# Mutating a minibinder against a glutaredoxin domain-containing protein

The target is a glutaredoxin domain-containing protein, or possibly one domain of it. Nothing here is measured: every structure and every effect on binding is a prediction.

Target sequence: MASAFVKDTIKANKVVVFSKTYCPYCVKAKRALQQLTTNFHVVELDQRGDGDAIQDALLDLTGARSVPRVFVAGKFIGGGDDTAAKAASGELKTLLADVGAL

Starting design: SEYLEMMDRVYEVVMEVVSEESKEIVREKKEMMKKDPNFERDFEELLERHGAGTPEGQAALLFKMLVQALPEEDQERARKRFKEFMKELAQ

The binder is a helical protein of 91 residues. Its Lys29, Met33, Asp36, Phe39 and Met65 gather around target Tyr22, which lies in a loop. Binder helix 3 runs past target Lys20, Gln55, Arg65 and Ser66 and reaches Tyr25, while helix 4 rests against target Pro24 and Val27. This design is the first lead, and each variant is built on and compared with the current lead.

## 1. Glu45Lys

Introduce Glu45Lys and predicted binding declines. In the lead, Glu45 on binder helix 3 hydrogen-bonds to target Ser66. The variant has no reliable pose, so its contacts are unknown, but a positive charge near target Arg65 may be unwelcome. Glu45 stays.

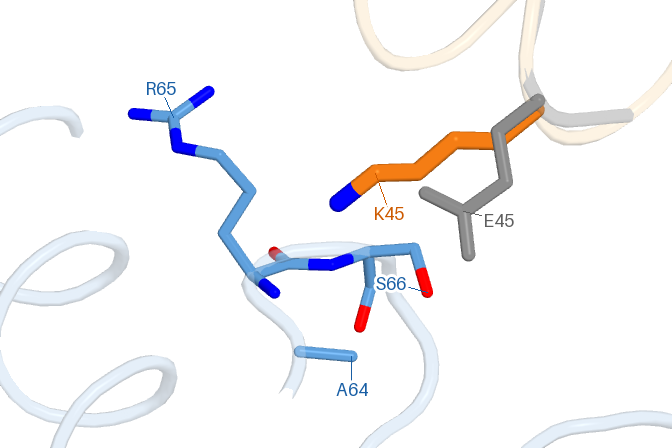
Glu45Lys overlaid on the earlier design's pose near target Ala64, Arg65 and Ser66, with the old side chain gray, the new one orange and target residues blue. The close-ups each come from a single predicted structure, whose polar contacts are dashed; a bond that most other predictions lack is treated as absent in the text.

## 2. Asp36Lys

Given Asp36Lys, the binder will likely bind the target worse. Asp36, in a binder loop, forms a salt bridge with target Lys20 and both hydrogen-bonds to and lies against Tyr22. The lysine variant cannot be placed with confidence; plausibly, it turns attraction to Lys20 into repulsion. The lead is unchanged.

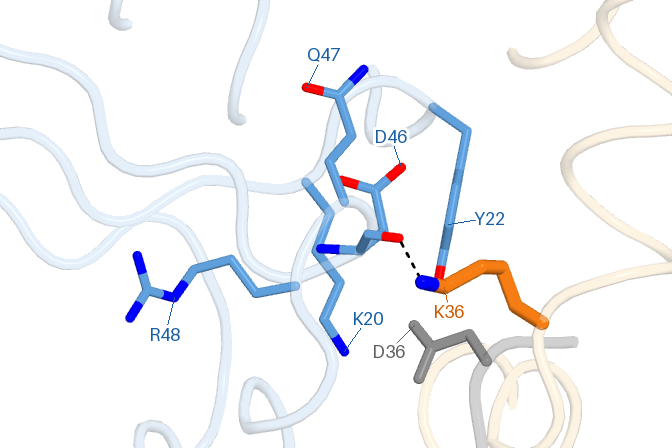
Asp36Lys with target Lys20, Tyr22 and Asp46.

## 3. Asp42Asn

For predicted binding, Asp42Asn is detrimental. Asp42 on helix 3 also pairs with target Lys20, and it hydrogen-bonds to Gln55. Asparagine has nearly the same shape but no charge, and its placement is uncertain, which suggests that the charge matters. Asp42 is retained.

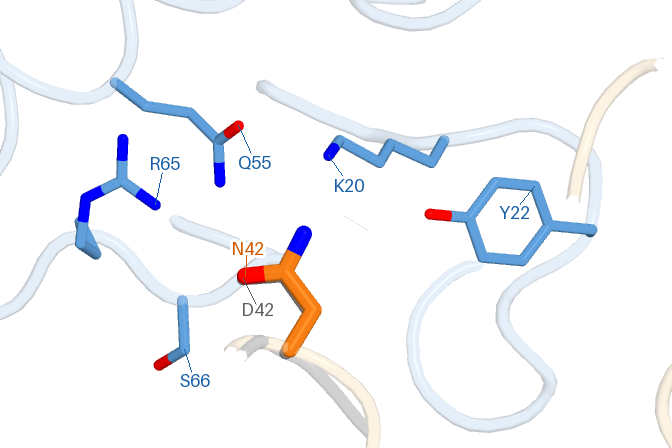
Asp42Asn overlaid on the earlier pose near target Lys20, Gln55 and Arg65.

## 4. Met65Arg

The Met65Arg variant shows a loss in computed binding relative to the current lead. Binder Met65, on helix 4, sits against target Tyr22 and Pro24. No dependable pose emerges with arginine, which may be too long and too charged for a site beside these rings. The mutation is dropped.

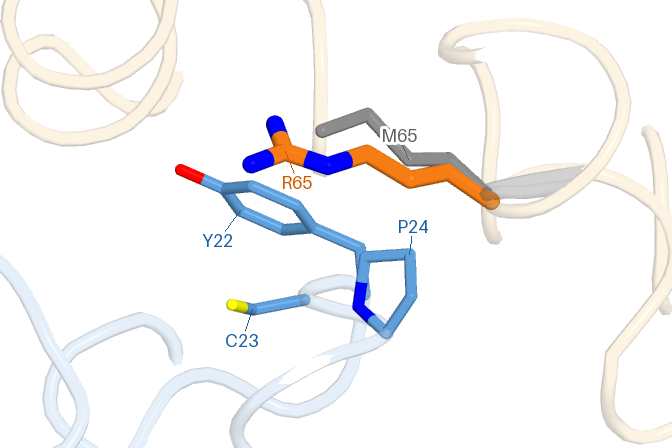
Met65Arg overlaid on the earlier pose near target Tyr22, Cys23 and Pro24.

## 5. Asp42Ser

With Asp42Ser, the binder is predicted to hold the target more loosely, and its position is unresolved. Serine can hydrogen-bond, but it is shorter than aspartate and cannot form the salt bridge to target Lys20. Together with the asparagine result, this points to a need for negative charge. The lead stands.

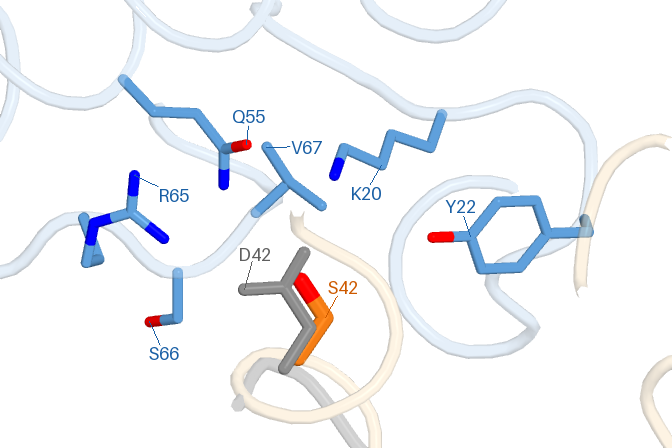
Asp42Ser overlaid on the earlier pose near target Lys20, Gln55 and Arg65.

## 6. Met65Ser

Under Met65Ser, the modelled interaction is favoured. Methionine's packing against target Tyr22 and Pro24 gives way to a hydrogen bond from serine to the Tyr22 backbone. Elsewhere, binder Phe43 now meets Tyr22, and binder His50 touches and hydrogen-bonds to target Asp81. A small side chain may let the surfaces settle together in a way that methionine and arginine do not. This becomes the current lead.

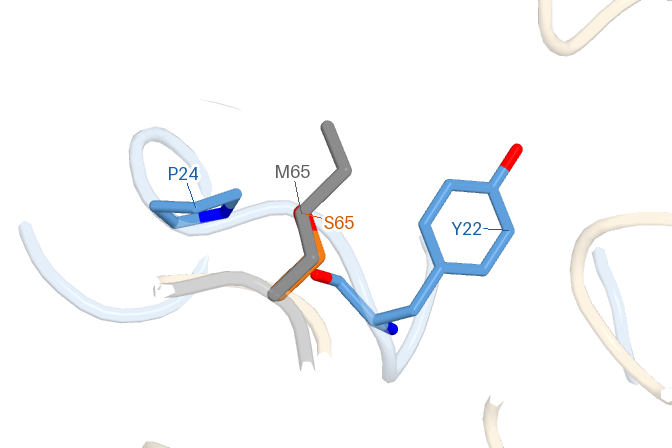
Met65Ser with target Tyr22 and Pro24.

## 7. Glu45Val

Introduce Glu45Val and predicted binding falls sharply. Glu45 only grazes target Arg65 and Ser66 in this lead, so lost contacts hardly explain the drop, and the variant gives no trustworthy pose. Valine branches close to the backbone and suits helices poorly, so it may disturb helix 3. It is not kept.

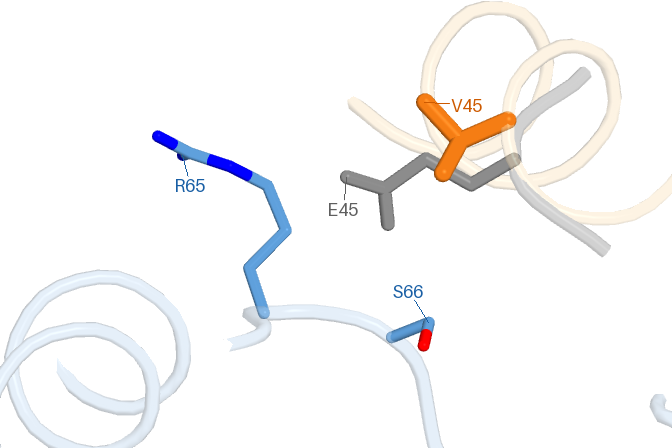
Glu45Val overlaid on the earlier pose near target Arg65 and Ser66.

## 8. Leu46Trp

If the binder carries Leu46Trp, it will likely bind much worse. Leu46 on helix 3 makes a hydrophobic contact with target Tyr25. The tryptophan variant finds no convincing placement, perhaps because its large, rigid rings overfill the space. Leu46 remains.

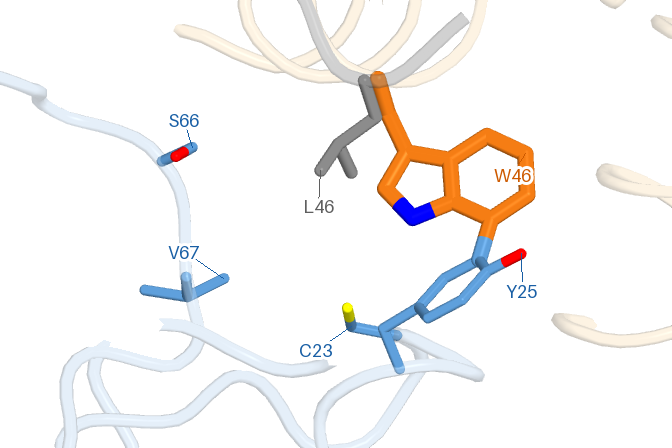
Leu46Trp with target Cys23, Tyr25, Ser66 and Val67.

## 9. Arg49Glu

For computed binding, Arg49Glu is beneficial. Arg49 on helix 3 places a positive charge close to target Arg69. Glutamate removes that pairing and hydrogen-bonds to target Ser66. Binder Asp42 also gains a salt bridge with target Arg65, and binder Glu45 now leans on that arginine. Relief of repulsion probably helps the helix sit along this basic patch. The variant takes over as lead.

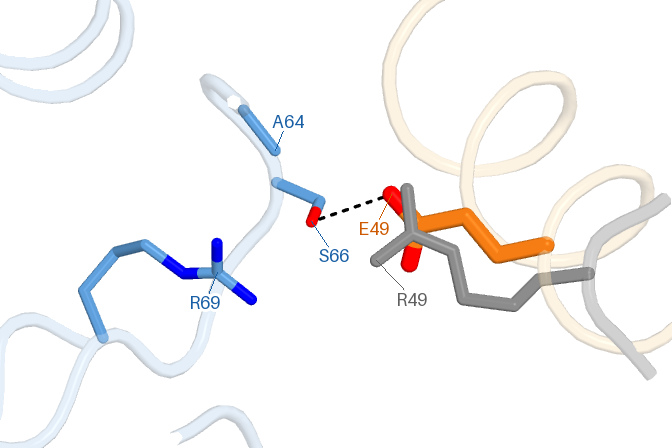
Arg49Glu with target Ala64, Ser66 and Arg69.

## 10. Met33Tyr

Examined for predicted binding, Met33Tyr gives a large loss against the current lead. Met33 on helix 2 lies against target Tyr22. With tyrosine the complex is poorly defined; a stiff ring may not fit where flexible methionine can adapt. Met33 stays.

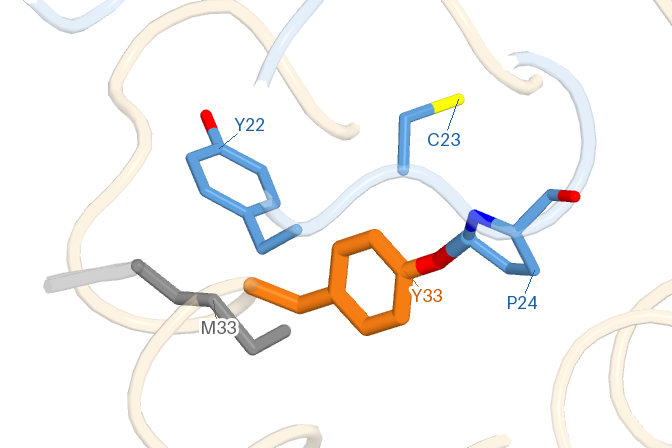
Met33Tyr with target Tyr22, Cys23 and Pro24.

## 11. Phe39Ile

With Phe39Ile, the binder is expected to bind about as well as the current lead. Isoleucine takes over phenylalanine's contact between helix 3 and target Tyr22, although the salt bridge from binder Asp42 to target Arg65 disappears. A hydrophobic side chain seems sufficient here, without an aromatic ring. Absent a gain, Phe39 is kept.

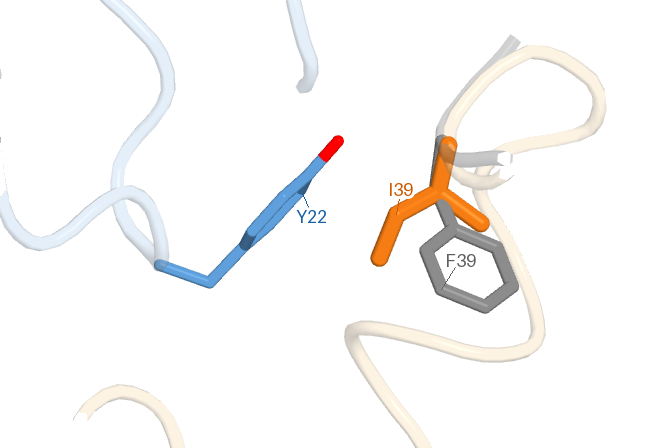
Phe39Ile with target Tyr22.

## 12. Asp36His

Under Asp36His, the predicted interaction is strongly disfavoured, and no clear pose results. Histidine is bulkier and mostly neutral, so it is probably a poor substitute for the carboxylate that links target Lys20 and Tyr22. The lead keeps Asp36.

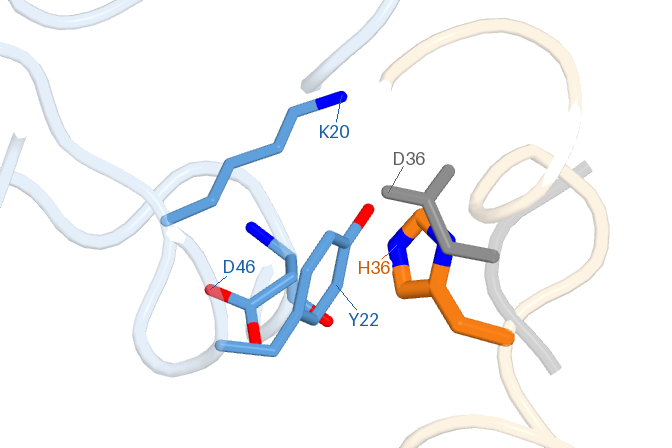
Asp36His with target Lys20, Tyr22 and Asp46.

## 13. Tyr11Val

Introduce Tyr11Val and predicted binding improves. Position 11 is on binder helix 1, and neither side chain makes a lasting contact with the target. The contacts therefore do not explain the gain, though a change in the binder's own packing is possible. Val11 is carried forward.

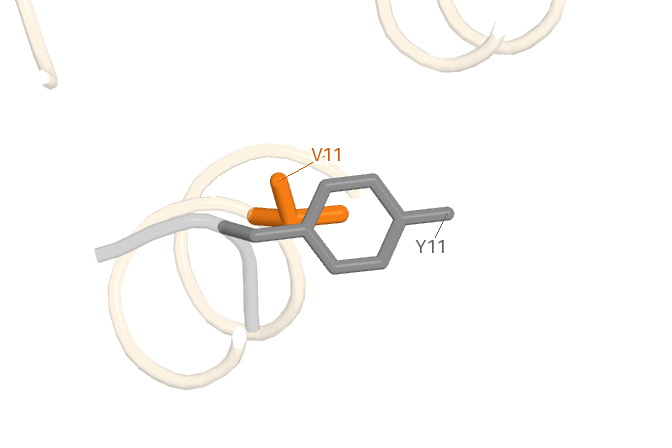
Tyr11Val, with no target residue close enough to be drawn.

## 14. Glu45Leu

Given Glu45Leu, the binder will likely bind much as before. In the current lead, Glu45 both lies along target Arg65 and forms a salt bridge with it; leucine keeps only the packing. The charge thus looks dispensable here. Unlike lysine, leucine adds no positive charge, and unlike valine it favours helices, although those variants were made on earlier leads. Glu45 is retained.

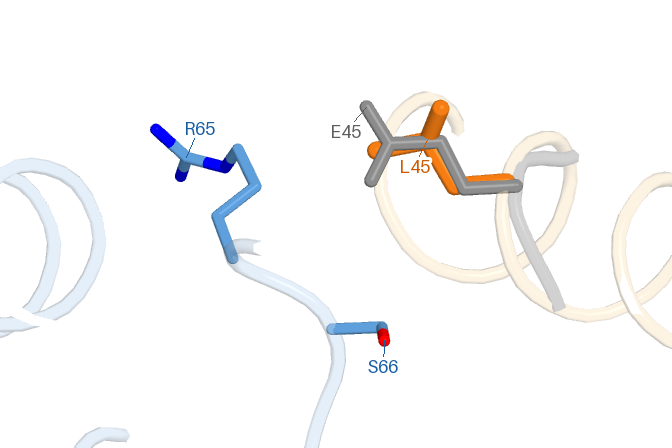
Glu45Leu with target Arg65 and Ser66.

## 15. Asp36Tyr

For predicted binding, Asp36Tyr is highly detrimental. Tyrosine still touches target Lys20 and Tyr22, hydrogen-bonds to Lys20 and reaches Asp46, but the salt bridge and the hydrogen bond to Tyr22 are gone.

The surroundings shift too. Binder Asp42 gains contacts with target Lys20 and Tyr22, while binder Leu46 leaves target Ser66. Binder Gln68 trades its hydrogen bond to the Tyr22 backbone for a backbone hydrogen bond with target Arg31. As with lysine and histidine, losing the compact acidic group is the likely cost, and the new contacts do not offset it. The mutation is dropped.

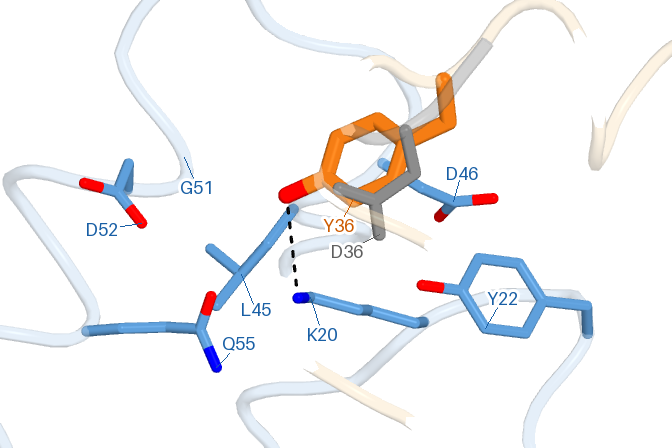
Asp36Tyr with target Lys20, Tyr22 and Asp46.

## 16. His50Arg

The His50Arg variant shows a gain in computed binding over the current lead. His50 on helix 3 rests on target Tyr25 and hydrogen-bonds to Asp81. Arginine preserves the Tyr25 contact and forms a salt bridge with Asp81. Its reach and steady positive charge probably suit this acidic partner better. It becomes the lead.

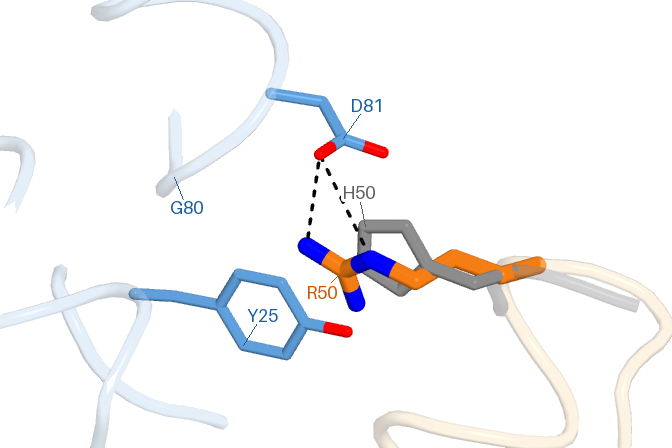
His50Arg with target Tyr25, Gly80 and Asp81.

## The final design

The best design is Tyr11Val/Arg49Glu/His50Arg/Met65Ser. It is predicted to bind far better than the starting design, with a confidently modelled interface.

Final sequence: SEYLEMMDRVVEVVMEVVSEESKEIVREKKEMMKKDPNFERDFEELLEERGAGTPEGQAALLFKSLVQALPEEDQERARKRFKEFMKELAQ

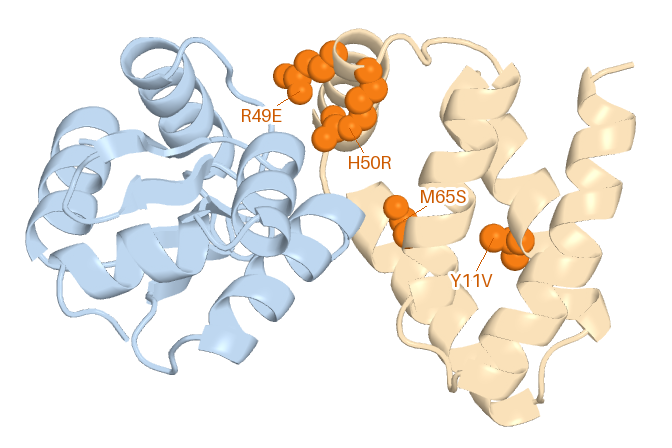
The final complex, with the target pale blue, the binder pale orange and the side chains of Tyr11Val/Arg49Glu/His50Arg/Met65Ser as orange spheres.

## What this target wants from a binder

The predictions favour a close-fitting, largely hydrophobic cradle for target Tyr22, formed by binder Lys29, Met33, Phe39 and Phe43. Isoleucine is tolerated at 39. Binder Leu46 and Leu61 cover target Tyr25, and Gln68 hydrogen-bonds to the Tyr22 backbone. At binder position 65, small serine is preferred; in the final model it rests on target Pro24, without its earlier hydrogen bond.

The models also favour matched charges. Binder Asp36 and Asp42 pair with target Lys20, and Asp42 reaches Arg65 as well. Binder Glu49 suits the region of target Ser66 and Arg69, while binder Arg50 pairs with target Asp81. Position 45 accepts glutamate or leucine. Away from the interface, valine is favoured at 11 for reasons that remain unclear.

The predictions argue against removing the negative charge at binder positions 36 or 42, placing lysine or valine at 45, using arginine at 49 or 65, and introducing bulky rings at 33 or 46.